Interviewer: How does a binder cover a site where greasy side chains lie among polar groups that must give up water when buried? That is the problem posed by this DUF4176 domain-containing protein from Erysipelotrichales.

The target sequence is MLKEGTMVYFLMNGYVMSGQIMNVEGNEKEYTFSIEGYSGCEGPHVIYSNQIHYTVFLSQQEAEKYKDNPQMYLAAYC

The starting 93-residue minibinder is SKMRKNLNKILDIASGDSLSKKDRKKIKKLIRKMAKLAYKQVSKKYKKIVRQKLIMMVDFMFNYVDAEDDPKKVAELAAVFYMLLLYLIEKYN

Predicted complex (target, then binder):
Amino acid sequence: MLKEGTMVYFLMNGYVMSGQIMNVEGNEKEYTFSIEGYSGCEGPHVIYSNQIHYTVFLSQQEAEKYKDNPQMYLAAYC
Amino acid sequence: SKMRKNLNKILDIASGDSLSKKDRKKIKKLIRKMAKLAYKQVSKKYKKIVRQKLIMMVDFMFNYVDAEDDPKKVAELAAVFYMLLLYLIEKYN
């Protein structure tokens, strides 16, 4: 279970973006969080823990593999 | 289908040499419409999970449509988005 304040990485507009996690809710098996500064039309995105290593990463290097492949990154949400 | 009609409209808007601010707004509305149509086709059992996936995918598409200067790249990703919506419908019906 990720600790609040942990730095995580994701892709936006072909760039690797980062932010600290916040609003961690749930348990070690299944939890949600938001990323500071990462919001949509309905406010801060609620990110499920099963997205870790798929669309939200624990290192910049992990995220970099999707940098030039927006099609592959978009498919990772499926 | 209605989803394919919305994709075709995006492809038409993106067929020129550039995308105006107005063009990008129209494309984003069409992307949202496609996502809503796909969501209606998902079985009740999976709607919560699929809704979360669609929110994040639509947000990614909106940011991409706002930032990408090449209309061909916007059209290509919109077509991929359409195919992924069909995949989600098939997977979660």
């Amino acid at each position: 279970m990720l600790k609040e304040g942990t730095m995580v990485y994701f892709l936006m507009n072909g760039y690797v973006m980062s932010g600290q996690i916040m609003n961690v809710e749930g348990n070690e098996k299944e939890y949600t969080f938001s990323i500071e500064g990462y919001s949509g039309c309905e406010g801060p995105h609620v990110i499920y823990s099963n997205q870790i290593h798929y669309t939200v990463f624990l290192s910049q290097q992990e995220a970099e593999k999707y940098k030039d492949n927006p099609q592959m990154y978009l498919a990772a949400y499926c | 289908s209605k989803m394919r009609k919305n994709l075709n409209k995006i492809l038409d808007i993106a067929s020129g040499d550039s995308l105006s601010k107005k063009d990008r707004k129209k494309i984003k509305k069409l992307i949202r419409k496609m996502a809503k149509l796909a969501y209606k086709q998902v079985s009740k059992k999976y709607k919560k999970i699929v809704r979360q996936k669609l929110i994040m995918m639509v947000d990614f598409m909106f940011n991409y449509v706002d930032a990408e200067d090449d209309p061909k790249k916007v059209a290509e990703l919109a077509a991929v988005f359409y195919m992924l919506l069909l995949y989600l419908i098939e997977k979660y019906n």

Designer: The binder meets it with helices 3 and 4, which lie against the target's helical P70, L74 and Y77 and reach loop residues such as H45 and Y48. All structures and binding outcomes here are computed, not measured.

Interviewer: In binder helix 4, V80 rests against target Q71, and F81 against target L74. Would binding be better or worse after V80→T + F81→L?

Designer: Better, by prediction, so both edits carry forward. T80 and L81 keep the same partners, although binder F60 loses touch with target L74. Threonine may suit the polar glutamine, and leucine may fit more easily than a ring, but neither edit can be credited alone.

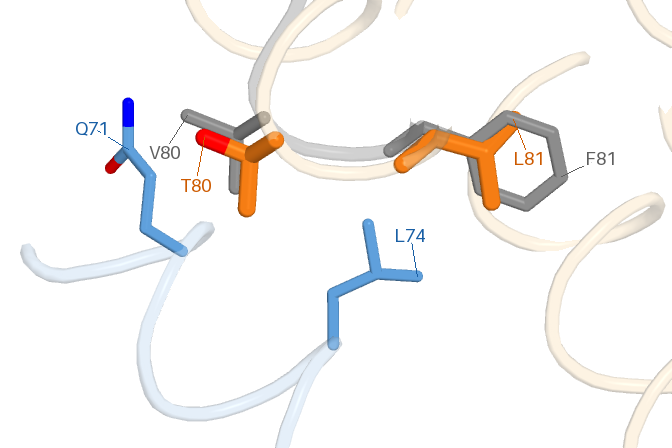
V80→T + F81→L beside target Q71 and L74, with old side chains gray, new ones orange and target residues blue. Dashes in these pictures mark polar contacts in a single prediction; only those that persist from model to model count as bonds in the text.

Interviewer: In helix 3, I49 touches target Y48, and M56 touches target H45 and Y77. Binder V74, in helix 4, has no steady partner. How should I49→E + M56→F + V74→I rank against the best design so far?

Designer: Above it in predicted binding, and all three edits stay. F56 lies against target T55, Y73, L74 and Y77, while E49 and I74 make no lasting contact. Binder K48 gains a salt bridge to target E30. The ring's broad packing may help, though its contribution is not isolated.

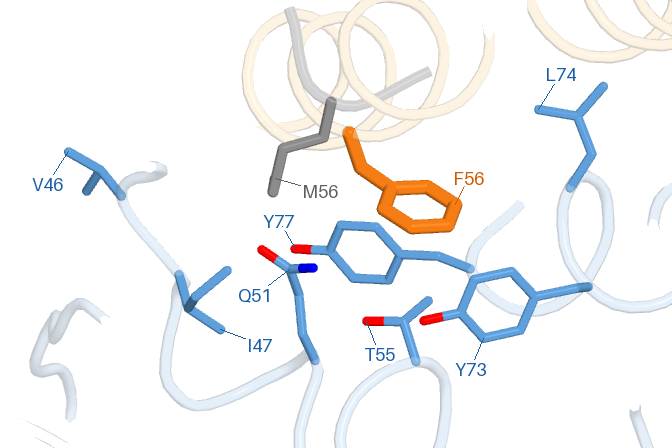
M56→F among target T55, Y73, L74 and Y77.

Interviewer: Also in helix 3, K53 hydrogen-bonds to the backbone of target Y77, D59 bonds to target H45, and M61 touches target L74. Judge K53→A + D59→N + M61→I: does binding drop?

Designer: Yes, predicted binding drops sharply. The binder shifts and both hydrogen bonds disappear. A53 and I61 still touch their old partners, but N59 moves to target M12. Possibly a neutral amide holds the histidine less well than a carboxylate does.

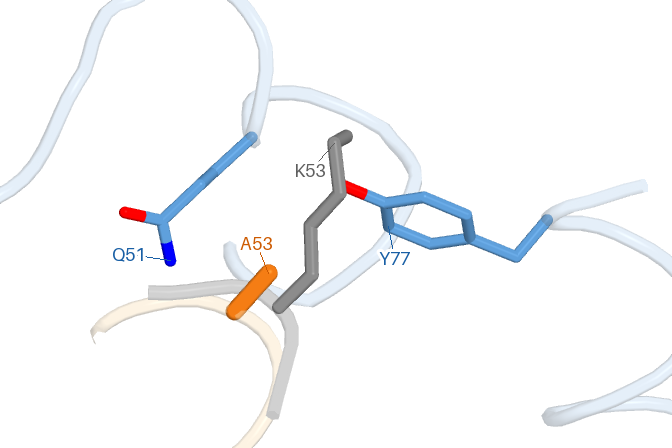
K53→A near target Q51 and Y77, with the old binder laid onto the new pose.

Interviewer: I55 in helix 3 has no stable target contact, and E76 in helix 4 only grazes target Q71. Is binding stronger or weaker with I55→M + E76→L?

Designer: Much weaker in the prediction. Neither new side chain gains a partner, and binder F56 loses target T55, Y73 and L74. The contacts at the edited positions do not explain this.

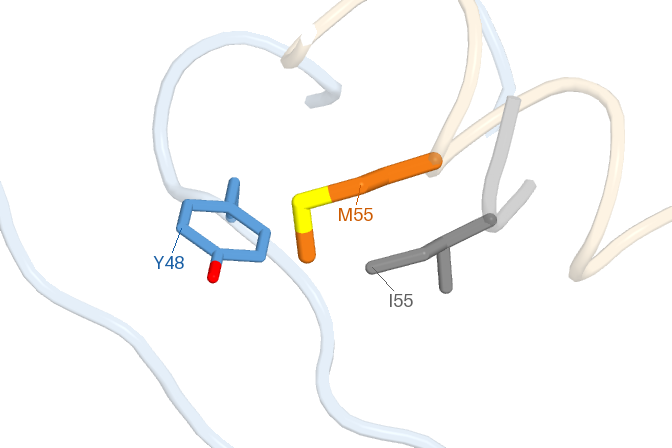
I55→M near target Y48.

Interviewer: Binder F56 has its broad packing, M57 touches target L74 and C78, and L77 in helix 4 covers target P70, Q71 and L74. What is expected of F56→M + M57→S + L77→E?

Designer: Binding is likely badly impaired, with no reliable placement of the binder. Methionine at 56 is workable in the starting design, so suspicion falls on shrinking M57 and putting a charge against the nonpolar patch around target L74.

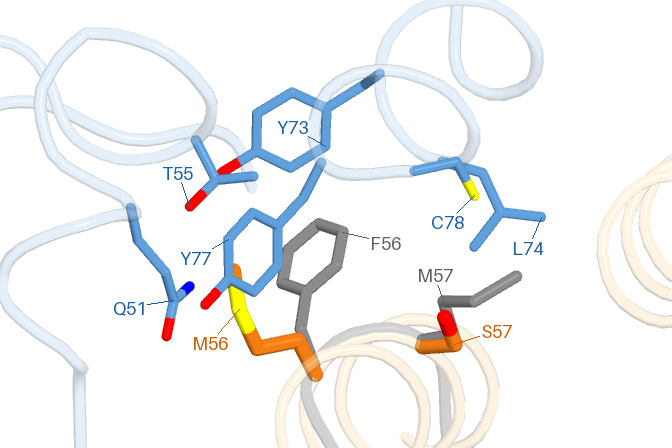
F56→M + M57→S laid onto the earlier pose, near target Y73, L74, Y77 and C78.

Interviewer: Q52 in helix 3 touches target Y48. In helix 4, L84 sits against target L74, A75 and C78, and L88 also meets that cysteine. Does Q52→L + L84→F + L88→M sacrifice binding strength?

Designer: Yes, a great deal of predicted strength, and no dependable complex emerges. Phenylalanine may be too bulky for the space L84 fills, though the other edits could contribute.

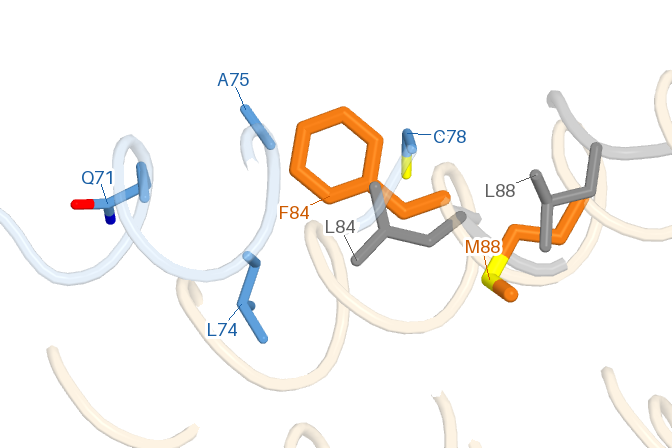
L84→F + L88→M beside target L74, A75 and C78.

Interviewer: Along helix 3, F56 covers target T55, Y73, L74 and Y77, N63 skims the area around target M12, and A67 touches target N13. Better or worse after F56→Q + N63→T + A67→L?

Designer: Better, as modelled, and this becomes the best design so far. Q56 lies against target H45 and Y77 and hydrogen-bonds to target Q51 and the V46 backbone. T63 meets target M12 and N13, and L67 touches that same asparagine. Elsewhere, binder E49 engages target Y48 and N50, and R51 pairs with target E42, while K48 loses its salt bridge and K53 leaves target Y77. Glutamine plausibly satisfies polar groups that a ring can only cover, but the three edits share the credit.

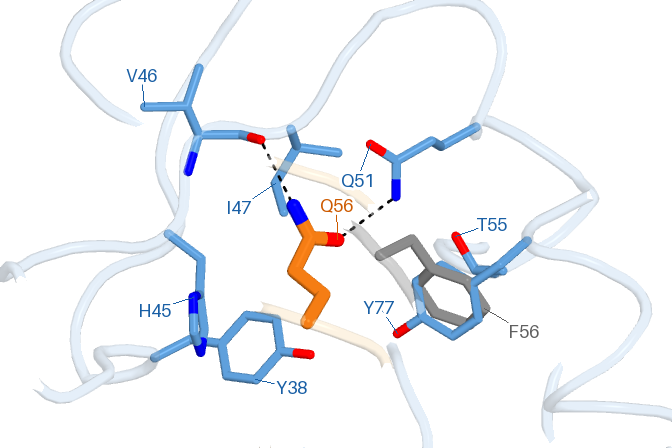
F56→Q among target H45, V46, Q51 and Y77.

Interviewer: Binder K53 now bonds to target N50 and touches target Q51, Q56 has its hydrogen bonds, and T80 meets target Q71. Where does K53→F + Q56→W + T80→N rank?

Designer: Far below the best design so far in predicted binding, with the docking left uncertain. Tryptophan probably crowds the site and cannot reproduce glutamine's bonds, though it is not the only change.

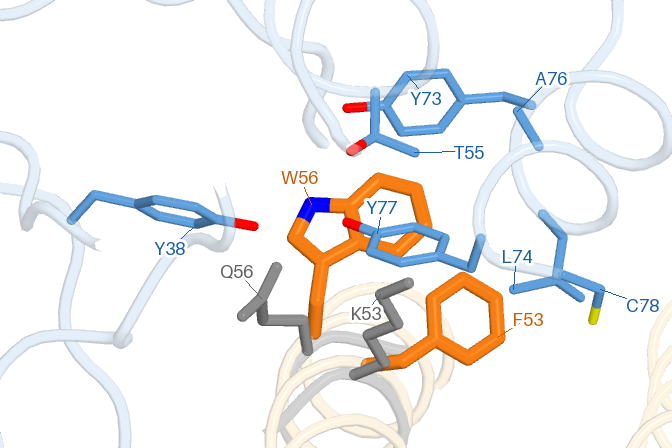
Q56→W + K53→F laid onto the earlier pose, near target Y38, Y73 and Y77.

Interviewer: Binder E49 touches target Y48 and bonds to N50, while Q56 bonds to target V46 and Q51. Does binding drop with E49→I + Q56→M?

Designer: Yes, steeply, in the prediction. M56 still lies against target H45 and Y77 but makes no hydrogen bonds, I49 has no steady partner, and binder K53 trades target N50 for the Y77 backbone. Restoring these starting residues seems to dismantle a polar network.

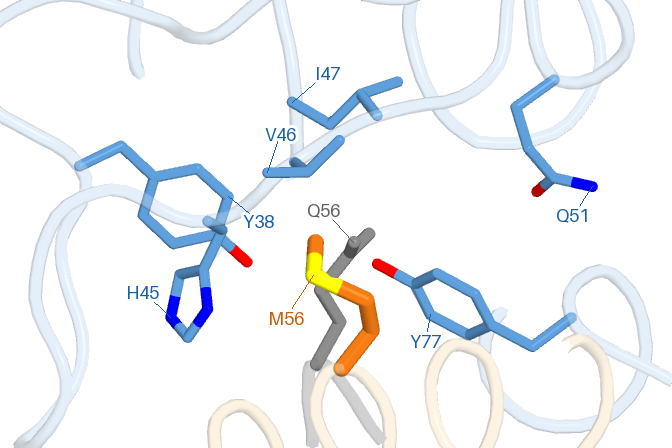
Q56→M beside target H45, V46, Q51 and Y77.

Interviewer: Binder L67 touches target N13, whereas D12 in helix 1 and E90 in helix 4 have no regular partners. Stronger or weaker with D12→K + L67→S + E90→K?

Designer: Neither; predicted binding is about equal, and the edits are not kept. S67 only brushes target N13, and the lysines find no partner. A large side chain at 67 therefore looks dispensable.

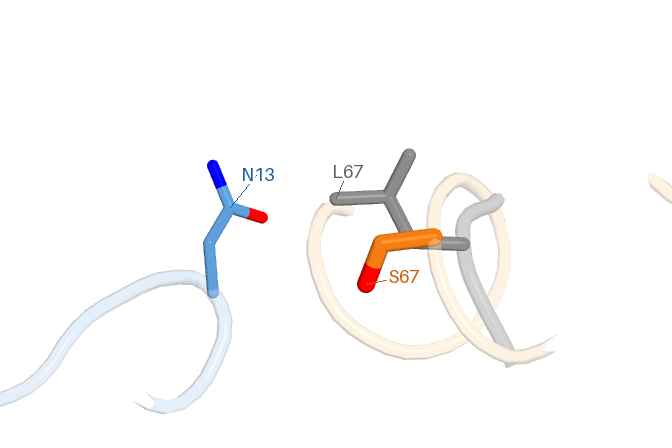
L67→S beside target N13.

Interviewer: Binder Q56 bonds to target V46 and Q51, while A79 and Y82 in helix 4 make no steady contact. What is the expected outcome of Q56→F + A79→E + Y82→F?

Designer: Likely much impaired. F56 packs widely, against target Y38, H45, V46, I47 and Y77, yet glutamine's bonds are gone, as are those from binder E49 and K53 to target N50. E79 and F82 remain unengaged, though they could act indirectly. Extra packing apparently does not replace the polar contacts.

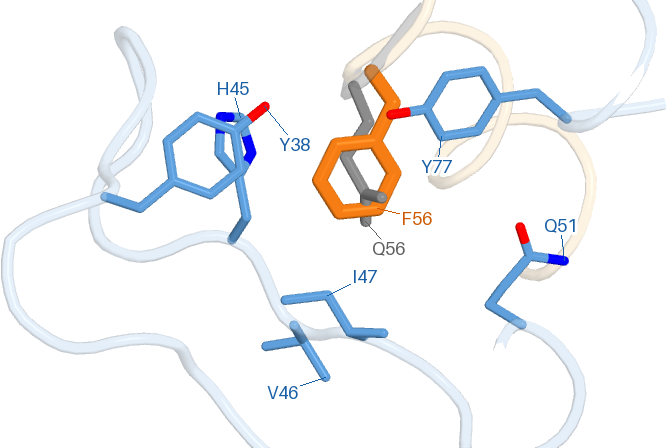
Q56→F among target Y38, H45, V46, I47 and Y77.

Interviewer: Take binder E49 and Q56 again, with their hydrogen bonds, plus T80 against target Q71. Does E49→I + Q56→M + T80→H sacrifice strength?

Designer: Yes, the computed loss is large. I49 touches target Y48, M56 packs among target Y38, H45, I47 and Y77, and H80 bonds to the backbone of target Q71. However, the bonds to target H45, V46, N50 and Q51 vanish. Histidine does not rescue the other two edits, again suggesting that this network matters.

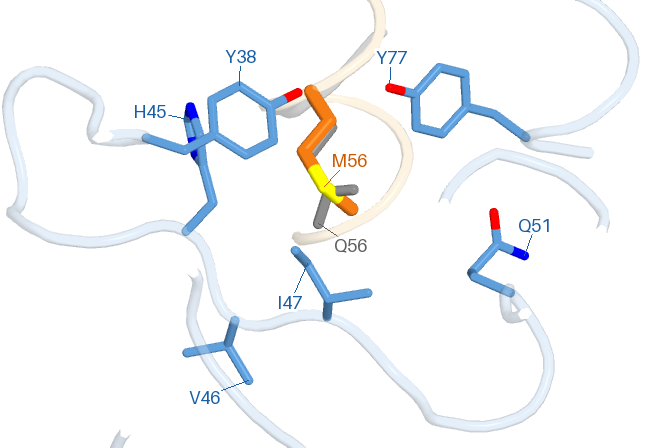
Q56→M among target Y38, H45, I47 and Y77.

Interviewer: Binder K53 engages target N50 and Q51, L81 touches target L74, and L88 touches target C78. Would binding be better or worse after K53→I + L81→M + L88→E?

Designer: Neither, it is predicted to be similar, so the best design so far stands. I53 rests on target Q51 and Y77, M81 scarcely reaches target L74, and E88 still meets target C78. These positions seem tolerant, and lysine's hydrogen bond appears optional.

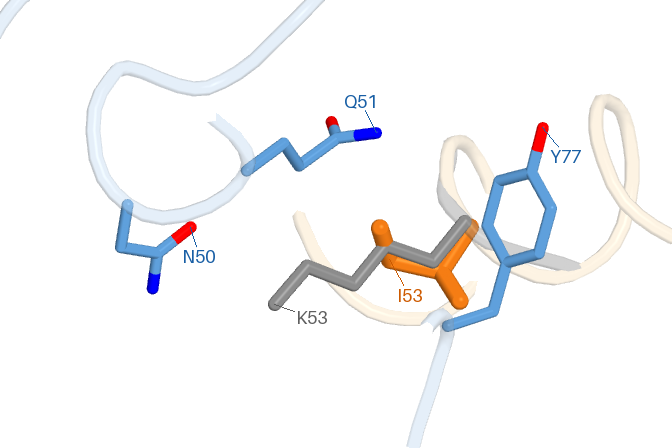
K53→I near target N50, Q51 and Y77.

Interviewer: In helix 3, T63 touches target M12 and N13, and Y64 touches target P70. Binder L84 meets target L74, A75 and C78. How does T63→V + Y64→F + L84→F rank?

Designer: Far below the best design so far, with no trustworthy bound arrangement predicted. Two edits remove hydroxyls, which could matter, but the recurrence of L84→F makes crowding there a reasonable guess.

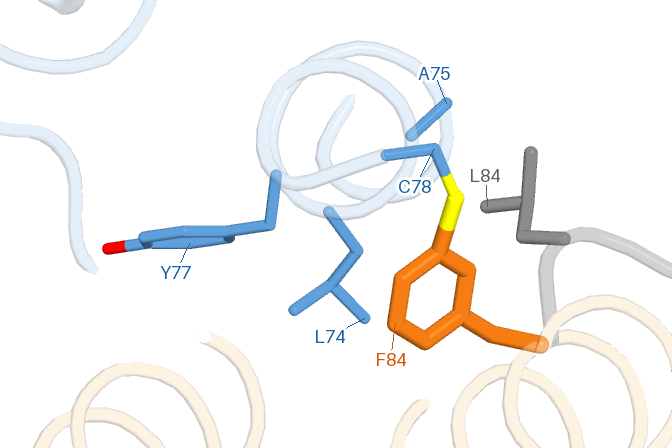
L84→F beside target L74, A75, Y77 and C78.

Interviewer: K48 in helix 3 grazes target Y48, while binder L77 and L84 both press on target L74 and its neighbours. Does binding drop with K48→F + L77→N + L84→F?

Designer: Yes, it is predicted to drop heavily, and the binder has no clear seat. A polar amide at 77 and a bulky ring at 84 could each spoil helix 4's nonpolar fit. The effect of F48 cannot be separated.

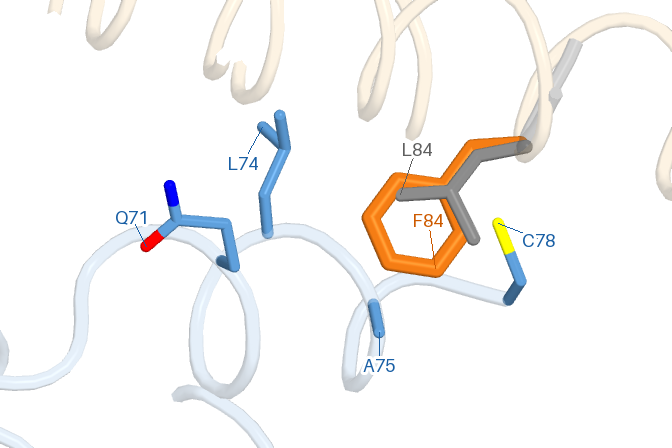
L84→F laid onto the earlier pose, near target L74, A75 and C78.

Interviewer: R51 in helix 3 forms a salt bridge with target E42. Binder T80 touches target Q71, which E76 just skims. Stronger or weaker with R51→F + E76→H + T80→S?

Designer: Far weaker, by prediction, without a settled pose. Phenylalanine cannot pair with a carboxylate, so losing the salt bridge is a plausible cause, alongside the changes near target Q71.

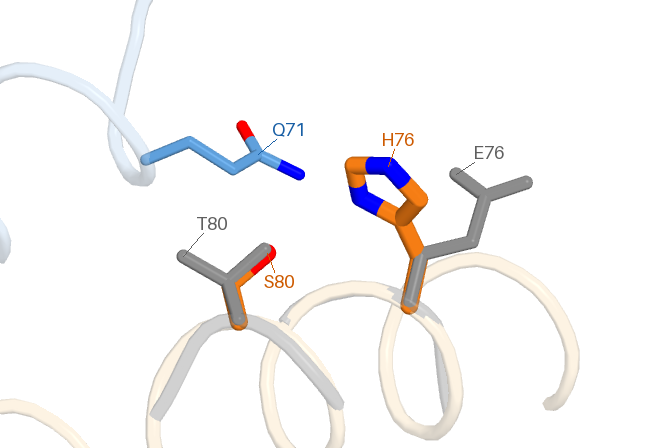
E76→H + T80→S laid onto the earlier pose, beside target Q71.

Interviewer: Binder K48 brushes target Y48, Q56 bonds to target Q51 and the V46 backbone, and Y87 in helix 4 touches target C78. What is expected of K48→R + Q56→E + Y87→M?

Designer: Binding is likely severely impaired, and the complex is too uncertain to read. Glutamate has glutamine's shape, but it cannot donate a hydrogen bond and its charge is costly to bury. That may explain the result, as might losing the Y87 ring.

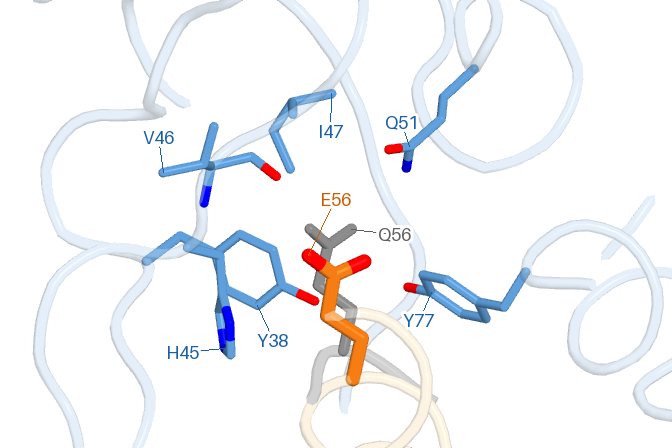
Q56→E among target H45, V46, Q51 and Y77.

Interviewer: Binder Q52 lies against target V46 and Y48, and L77 against target P70, Q71 and L74. Does Q52→H + L77→V sacrifice strength?

Designer: No, predicted strength is preserved, though the edits are not adopted. H52 keeps the same partners, while V77 retains only target Q71. Binder F60 replaces L81 against target L74, and T80 gains a bond to target Q71. Those adjustments may compensate for the smaller side chain.

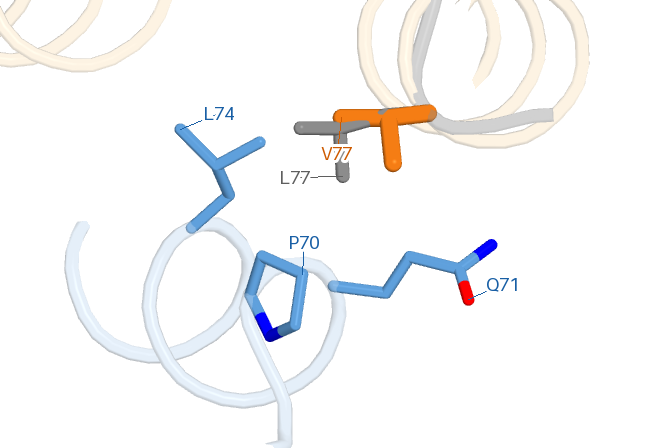
L77→V near target P70, Q71 and L74.

Interviewer: With binder Q52 against target V46 and Y48, and L84 against target L74, A75 and C78, would binding be better or worse after Q52→M + L84→K?

Designer: Much worse, apparently, as no credible pose is predicted. Lysine would bring a charge into a nonpolar patch, which seems the likelier cause, although the edit at 52 is not cleared.

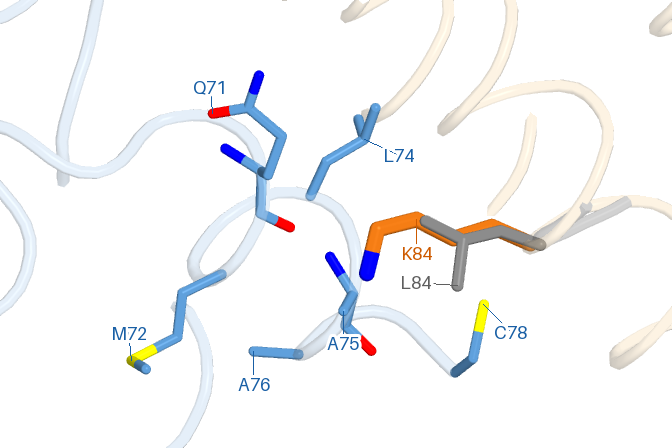
L84→K laid onto the earlier pose, near target L74, A75 and C78.

Interviewer: Which design is best overall?

Designer: The one carrying I49→E + M56→Q + N63→T + A67→L + V74→I + V80→T + F81→L, which is predicted to bind far better than the start.

Its sequence is SKMRKNLNKILDIASGDSLSKKDRKKIKKLIRKMAKLAYKQVSKKYKKEVRQKLIQMVDFMFTYVDLEDDPKKIAELAATLYMLLLYLIEKYN

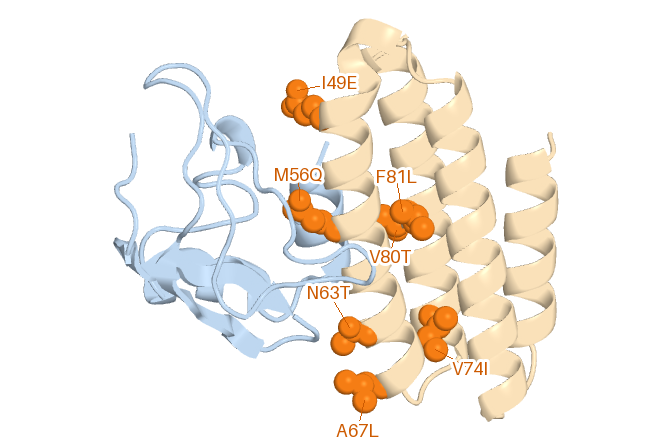
The final complex, with the target pale blue, the binder pale orange and side chains that differ from the start as orange spheres.

Interviewer: So what does this target want from a binder?

Designer: The predictions favor a nonpolar face beside a polar network. Binder M57, F60, M61, Y64, L77, L81 and L84 cover the target's surface from P70 to C78, with threonines at 63 and 80 meeting target N13 and Q71. On the polar side, they favor glutamine at 56 for target Q51 and the V46 backbone, aspartate at 59 for target H45, glutamate at 49 for target N50, and arginine at 51 for target E42. Binder positions 53, 67 and 88 allow some variation.

Because the edits come in groups, the warnings are inferences. The predictions argue against a ring or a positive charge at 84, a polar residue at 77, and trading the amide at 56 for a charge or for greasy bulk once its network is in place.